# Fitting an antibody to a DUF1330 protein

The surface this antibody covers is mostly helical, with small and hydrophobic side chains in the middle and charged ones around the rim. It belongs to a bacterial DUF1330 domain-containing protein.

Target: MSAYVVTHVRVHDADEYEGFLAAAMPLFKKWGGEIVVGSTECTALEGECPSRVVVQRFPDADSARGFYESEERRNLRDATSECCTFHAILLGDDA

Starting antibody Fv: VH: QVQLRESGPGLVKPSQTLSLTCTVSGDSVLSSVVNWNWIRQRPGRGLEWIGYILRFGITEYNPSLRSRIAISLETAKNQLSLRLSSVSAADTAIYYCARAKFELLIGGFTFGFDFWGQGTLVTVSS VL: DIQMTQSPSSLSASVGDRVTITCRASHNVGNLVNWYQQKPGKAPKLLIYAADKLQSGVPSRFSGSGSRTDFTLTISSLQPEDFAAYYCQQDETTPLTFGQGTRLEIK

Predicted starting complex, target first:
């Protein structure tokens, strides 16, 4: 059963964010991740929206957690912590 | 202008370790949107990807060679290196270093090899 | 591993001809196929990336098309300097893999 992750990203340094993506996207794909919807800008229909919203799909919740909890991703986020503010929400997590 | 140049011994004996260096000019090996690759071309076999390294030391290796490969960055000299252990005649090839630049696409990403070194021939022989 | 199979393995053509080289992937690779030209004694040179995007500095007579598993490199009017080997390469998953190559000879 597919799991979905919704991410909200506020970008503070565009070059560092692109560098994060260059390293993170291969890892994301390795864990079975796919981009369902991605936007460099959103339109607020009600309330405020972040700089970027991405909807990701994984084969299952364990794969999504595997990617987000991986040592490789943790190290990348630590090395690029000033680029951006991430909020990631896992949907469809039926343990 | 980005330029890559491979260097190392042209002759290596069987069972030894092959060591190559790629010197980069016109770009930094720590550039955030690239990865650095080794690719070889064995006689009559076409091109074979060996592996890549990103800044922060993240590597991926071809599974067929993984147990014998180490790729590293030498940041003070703006270089990357390849070590391939326990070589045999099957490792005789022209070895290239290449830059791959990240580009985000709708629905994916790509790393095209946009700059290559001129290549260095390594012969494994007694 | 994703296998890339090119055809033909060799091809003879005259200056001015339209030349087509094909590449088939063993698995769906989306549009993540690159094409390279390699002249004798030289390193490969990127021609096309992401199936149909022309690399900067590459003549417009080169074009690419295809998606999923079937890809084509086209030279619309062959020039004498186009004598070379041509390789496709998939960029979908590691290990990154190349086609076996197509040798283009000028009659």
């Amino acid at each position: 059963m597919s799991a979905y992750v919704v991410t909200h990203v506020r970008v503070h340094d565009a070059d560092e964010y692109e560098g994060f993506l260059a390293a993170a996207m291969p890892l994301f794909k390795k864990w079975g991740g796919e981009i369902v919807v991605g936007s460099t800008e959103c339109t607020a229909l009600e309330g405020e929206c972040p700089s970027r919203v991405v909807v990701q799909r994984f084969p299952d919740a364990d794969s999504a957690r595997g990617f987000y909890e991986s040592e490789e991703r943790r190290n990348l986020r630590d090395a690029t912590s000033e680029c951006c503010t991430f909020h990631a929400i896992l949907l469809g997590d039926d343990a | 202008q980005v330029q890559l140049r491979e260097s190392g011994p042209g002759l290596v004996k069987p069972s030894q370790t092959l060591s190559l260096t790629c010197t980069v000019s016109g770009d930094s090996v720590l550039s955030s949107v690239v990865n650095w690759n080794w690719i070889r071309q064995r006689p009559g076999r076409g091109l074979e990807w060996i592996g890549y390294i990103l800044r922060f030391g993240i590597t991926e290796y071809n599974p067929s060679l993984r147990s014998r490969i180490a790729i590293s960055l030498e940041t003070a000299k703006n270089q990357l290196s390849l070590r391939l252990s326990s070589v045999s005649a099957a490792d005789t090839a022209i070895y290239y270093c290449a830059r791959a630049k990240f580009e985000l696409l709708i629905g994916g990403f790509t790393f095209g090899f946009d700059f290559w070194g001129q290549g260095t021939l390594v012969t494994v022989s007694s | 591993d994703i296998q890339m199979t090119q055809s033909p393995s060799s091809l003879s053509a005259s200056v001015g001809d339209r030349v087509t080289i094909t590449c088939r992937a063993s698995h769906n690779v989306g549009n993540l196929v690159n094409w390279y030209q390699q002249k004798p004694g030289k390193a490969p040179k990127l021609l096309i990336y992401a199936a149909d995007k022309l690399q900067s500095g590459v003549p417009s007579r080169f074009s690419g098309s295809g998606s999923r598993t079937d890809f084509t490199l086209t030279i619309s009017s062959l020039q004498p300097e186009d004598f070379a080997a041509y390789y496709c390469q998939q960029d979908e998953t590691t290990p990154l893999t190349f086609g076996q190559g197509t040798r283009l000879e000028i009659k």

All structures and binding outcomes here are predictions from modelled interfaces, not measurements. H: and L: mark the antibody's heavy and light chains, each numbered sequentially, and residues without a prefix are the target's.

At the outset, H:Phe102, H:Phe109 and H:Phe111 of CDR-H3 cover the helix from Glu18 to Lys29. CDR-H2 reaches Ala23, Leu76 and Ala79, while salt bridges join H:Glu60 to Lys30 and L:Glu92 to Lys29. Each mutant is made from the running best and compared with it.

## Mutant 1

What happens with methionine in place of H:Leu54 and valine in place of H:Glu60?

The pair is predicted to be harmful. In CDR-H2, the leucine rested against Ala23 and the glutamate paired with Lys30. Valine cannot form that salt bridge, a plausible cost, but the mutant has no reliable pose and neither substitution can be singled out. The starting design stays.

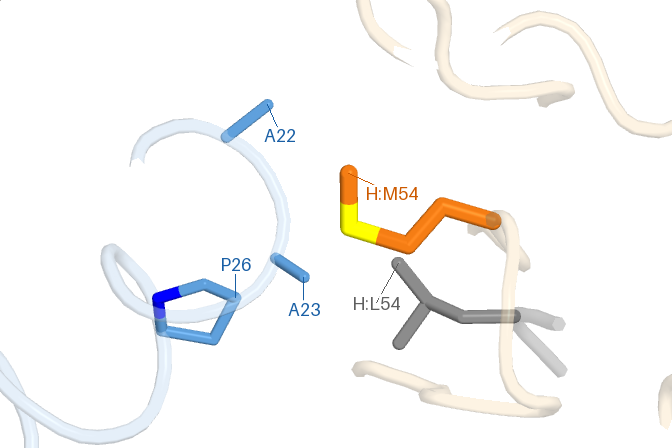
Methionine in place of H:Leu54 near Ala22, Ala23 and Pro26, with the old side chain gray, the new one orange and the target blue. These views use one predicted model apiece and draw its polar contacts as dashes; the discussion ignores those that don't recur across predictions.

## Mutant 2

How does asparagine in place of H:Ser32 fare, together with leucine in place of H:Ile58?

The modelled interface improves, and both are carried forward. The CDR-H1 serine only grazed Asp15, Gly19 and Ala22, whereas the longer asparagine hydrogen-bonds to the Asp15 backbone. Position H:58 trades contact with Leu76 for Glu72. The new bond is an appealing explanation, though the two effects are not separated.

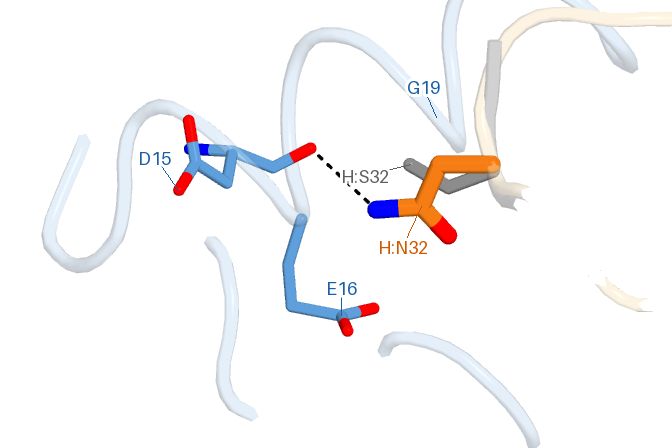
Asparagine in place of H:Ser32, with Asp15, Glu16 and Gly19.

## Mutant 3

What follows from leucine in place of H:Tyr52 and tyrosine in place of L:Asp91?

This mutant scores far below the running best and is dropped. The original residues only brushed Pro26 and Lys29, respectively, and no dependable pose emerges. Such faint contacts do not explain the loss, although these residues may support neighboring loops.

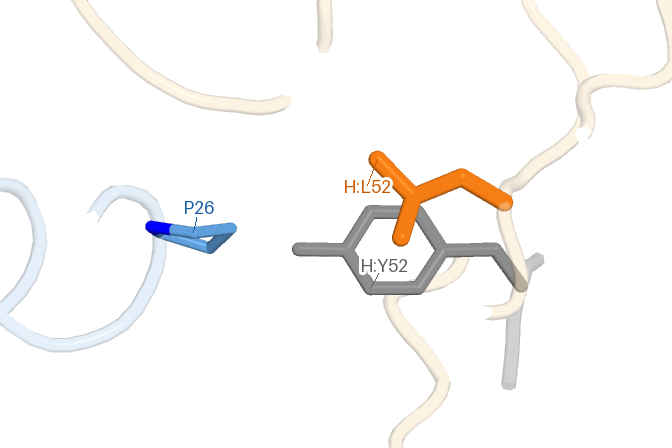
Leucine in place of H:Tyr52, beside Pro26.

## Mutant 4

What does tyrosine in place of H:Asn32 do?

It is expected to hurt greatly, so asparagine stays. The mutant cannot be placed on the target with confidence. A bulky ring probably fits poorly where the compact amide bonded to the Asp15 backbone.

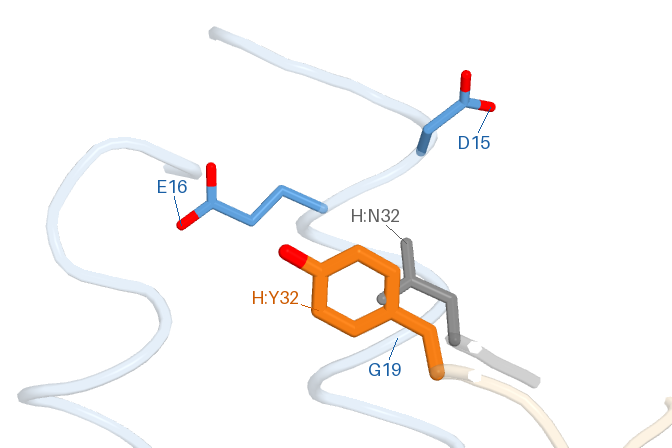
Tyrosine in place of H:Asn32, near Asp15, Glu16 and Gly19.

## Mutant 5

What about glycine in place of H:Asn32, with tyrosine in place of H:Phe109?

The mutant is predicted to bind more weakly and is set aside. Glycine gives up the bond to Asp15 and only skims Glu18, Gly19 and Ala22. Tyrosine keeps the phenylalanine's contacts with Met25, Pro26 and Lys29. The missing bond is the likelier cause, but the added hydroxyl could also contribute.

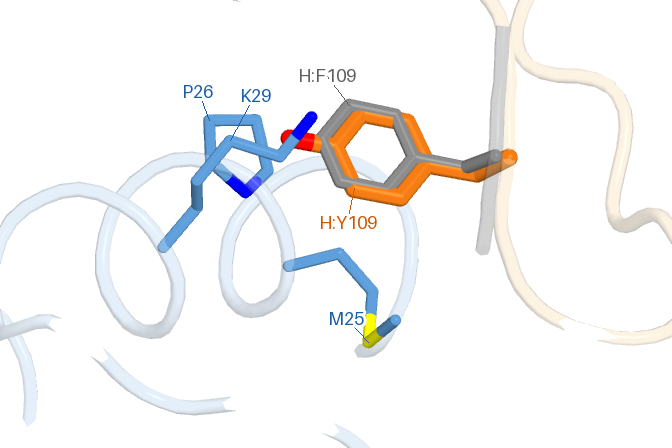
Tyrosine in place of H:Phe109, with Met25, Pro26 and Lys29.

## Mutant 6

How does CDR-H3 respond to arginine in place of H:Leu104 and glutamate in place of H:Phe111?

The modelled interface deteriorates sharply, and neither is kept. Leucine lay against Met25, and phenylalanine against Ala22 and Pro26. With no trustworthy pose to inspect, a reasonable inference is that charges, which are costly to bury, suit this nonpolar patch badly.

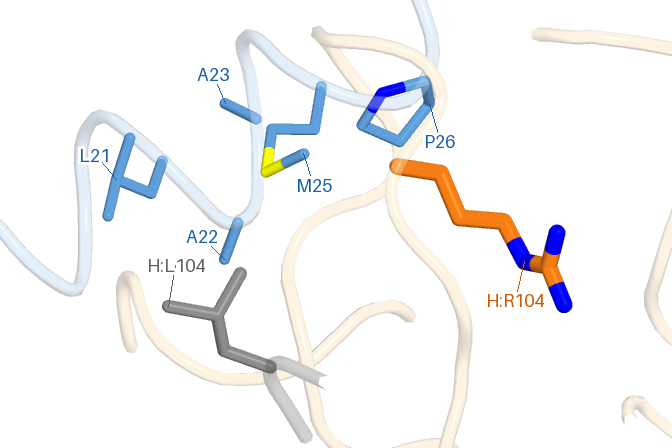
Arginine in place of H:Leu104, laid onto the earlier design's pose near Leu21, Ala22 and Met25.

## Mutant 7

What is the effect of tryptophan in place of H:Leu104?

It is predicted to be harmful, so leucine remains. Tryptophan still meets Met25, but H:Phe102 loses its contact with Glu18. The larger ring may disturb the loop without gaining a new partner.

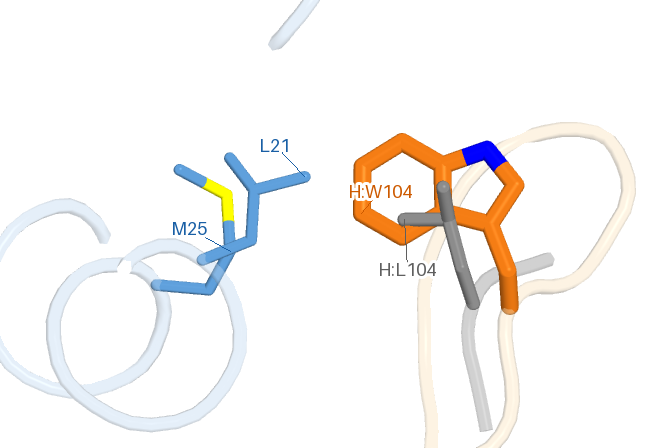
Tryptophan in place of H:Leu104, beside Leu21 and Met25.

## Mutant 8

What comes of glycine in place of H:Val33?

The mutant is predicted to bind more tightly and becomes the running best. Valine pressed against Glu18 and Ala22, which glycine only grazes, along with Gly19. H:Phe102 also loses Glu18. However, H:Asn32 gains hydrogen bonding and packing with Asp15, and H:Phe56 reaches Gly19. Removing the side chain seems to let its neighbors settle against the helix.

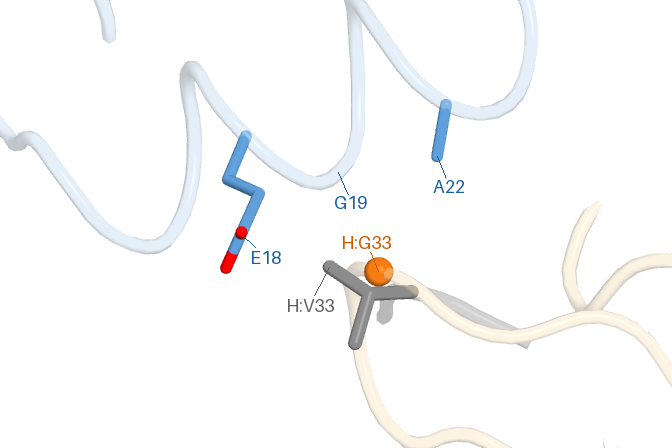
Glycine in place of H:Val33, facing Glu18, Gly19 and Ala22.

## Mutant 9

How does aspartate in place of H:Leu54 compare?

It scores above the running best and is retained. Leucine sat against Ala23, while the shorter, charged aspartate hardly reaches it. No new bond appears, so the contacts leave the gain unexplained.

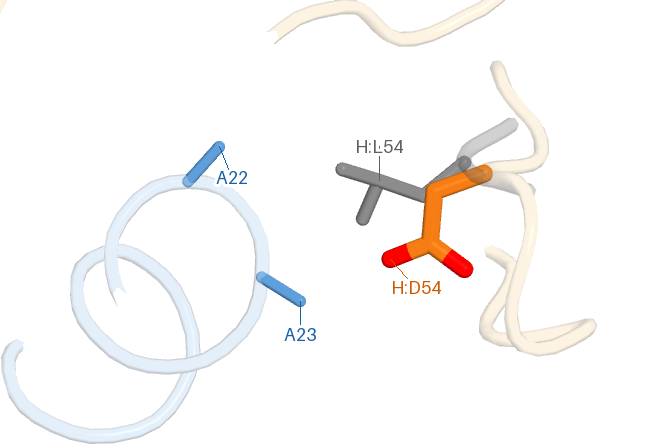
Aspartate in place of H:Leu54, near Ala22 and Ala23.

## Mutant 10

What results from isoleucine in place of H:Leu58 and arginine in place of H:Gly107?

Together they are expected to help, and both are adopted. The restored isoleucine leaves Glu72 for Leu76, a natural hydrophobic partner. Glycine had no stable contact, but the long arginine hydrogen-bonds to the backbone of Val36 in a target strand. H:Lys101 gains a salt bridge with Glu18 and H:Phe102 touches Glu18 again, while H:Phe111 loses Pro26. Neither substitution can be credited alone.

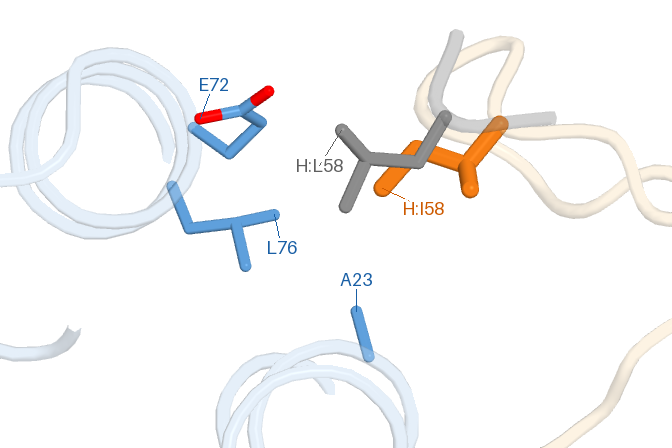
Isoleucine in place of H:Leu58, with Ala23, Glu72 and Leu76.

## Mutant 11

What does lysine in place of H:Ser31 bring?

It is predicted to be harmless but no real gain, so serine stays. Neither side chain holds a contact with the target, which probably explains the tolerance. H:Phe102 loses Glu18 at no evident cost.

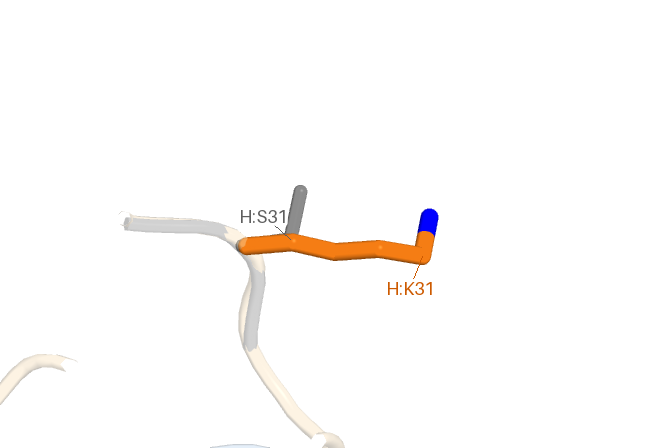
Lysine in place of H:Ser31, with no target residue close enough to be drawn.

## Mutant 12

What happens with tyrosine in place of H:Phe56 and threonine in place of H:Phe111?

Predicted binding is much weaker, and the pair is discarded. H:Phe56 spanned two helices, touching Gly19, Ala23, Leu76, Ala79 and Thr80, while H:Phe111 covered Ala22. The mutant has no convincing pose. A buried hydroxyl at H:56, the missing ring at H:111, or both could be responsible.

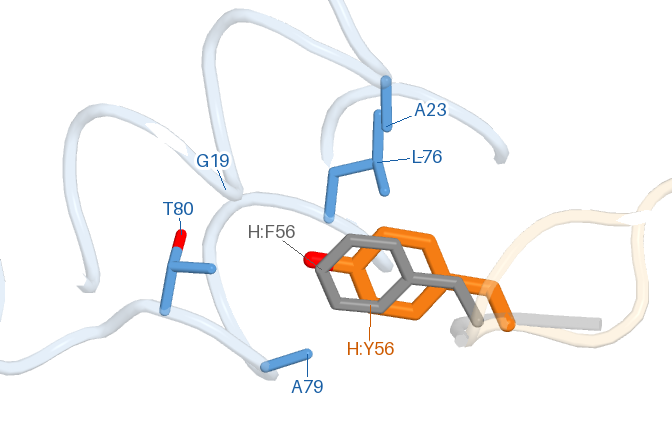
Tyrosine in place of H:Phe56, laid onto the earlier design's pose among Gly19, Ala23, Leu76, Ala79 and Thr80.

## Mutant 13

How does leucine in place of H:Ile106 fare?

The mutant scores about level with the running best, which is unchanged. Isoleucine brushed Ile35 and Gly38, and leucine brushes only Ile35. Branching apparently matters little for so light a contact.

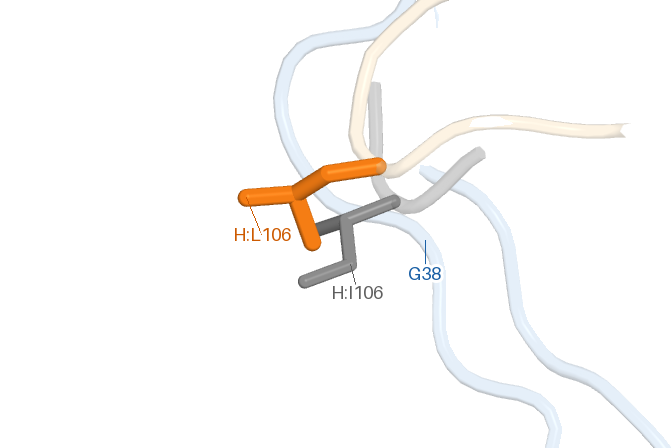
Leucine in place of H:Ile106, near Gly38.

## Mutant 14

What follows from tryptophan in place of H:Phe102 and valine in place of H:Phe111?

The pair is predicted to be very harmful and is rejected. H:Phe102 fitted against Glu18, Leu21, Ala22 and Met25, with H:Phe111 sharing Ala22. No credible pose remains. Both replacements are hydrophobic, which suggests that size and shape matter at one or both sites.

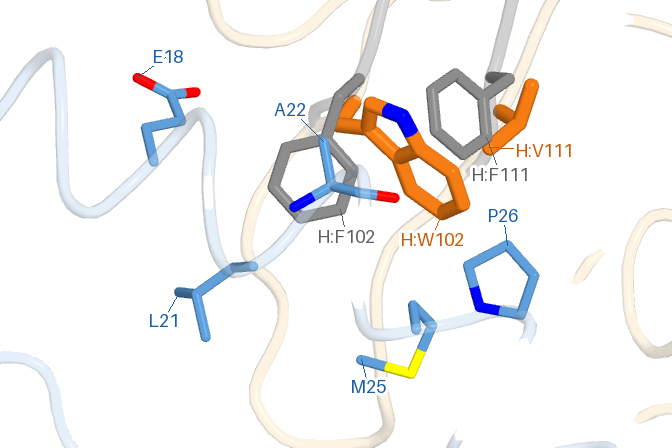
Tryptophan in place of H:Phe102 and valine in place of H:Phe111, with Glu18, Leu21, Ala22, Met25 and Pro26.

## Mutant 15

What about isoleucine in place of both H:Gly33 and H:Asp54?

The modelled interface deteriorates greatly, so glycine and aspartate stay. The isoleucines turn faint contacts into firm ones with Glu18 and Ala23, respectively. H:Leu104 also gains Met25, and H:Phe111 gains Pro26. Yet H:Asn32 loses its bond and packing with Asp15, and H:Phe56 loses Gly19. Those contacts arrived with glycine, so bulk at H:33 may be propping the loops away, though H:54 may share the blame.

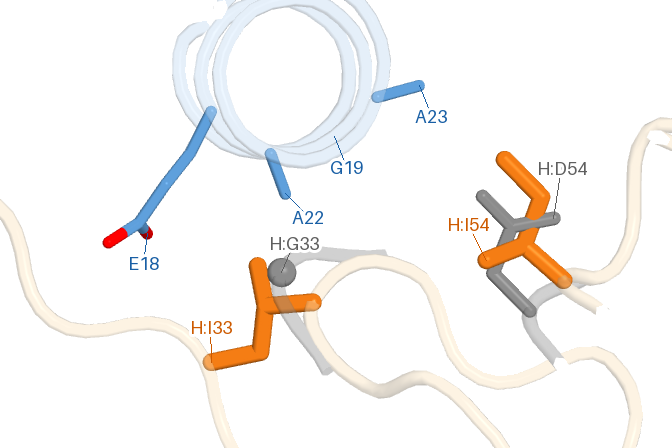
Isoleucine in place of H:Gly33 and H:Asp54, with Glu18, Gly19, Ala22 and Ala23.

## What the target wants

Mutant 10 is the overall best, with a confidently modelled interface and much tighter predicted binding than the start. It differs from the start at H:Asn32, H:Gly33, H:Asp54 and H:Arg107.

Final antibody: VH: QVQLRESGPGLVKPSQTLSLTCTVSGDSVLSNGVNWNWIRQRPGRGLEWIGYIDRFGITEYNPSLRSRIAISLETAKNQLSLRLSSVSAADTAIYYCARAKFELLIRGFTFGFDFWGQGTLVTVSS VL: DIQMTQSPSSLSASVGDRVTITCRASHNVGNLVNWYQQKPGKAPKLLIYAADKLQSGVPSRFSGSGSRTDFTLTISSLQPEDFAAYYCQQDETTPLTFGQGTRLEIK

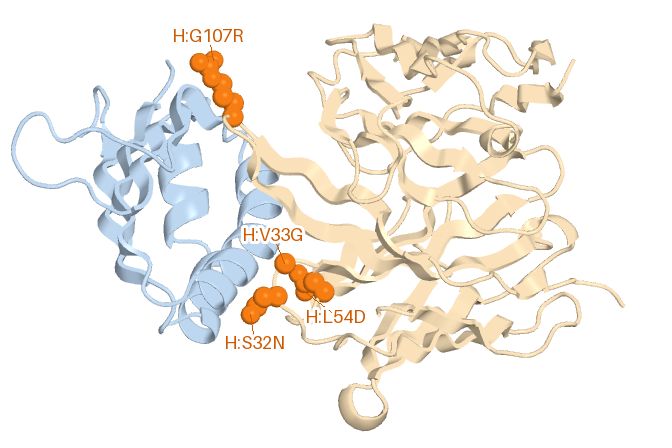
The final complex, with the target pale blue, the binder pale orange and side chains that differ from the start as orange spheres.

The predictions favor a hydrophobic center: H:Phe56 between the helices, H:Ile58 against Leu76, and H:Phe102, H:Phe109 and H:Phe111 along the stretch from Glu18 to Lys29. Around it they favor polar partners, with H:Asn32 for Asp15, H:Lys101 for Glu18, H:Arg107 for the Val36 backbone, L:Glu92 for Lys29 and H:Glu60 for Lys30. Glycine is preferred at H:33 and aspartate at H:54, even though both make less direct contact than the residues they replace.

The predictions discourage large rings at H:32 and H:104, bulk at H:33 and, probably, charges facing the nonpolar patch around Ala22 and Met25. H:Phe111 is best left alone, since every mutant replacing it scores far lower, although each also carries another substitution.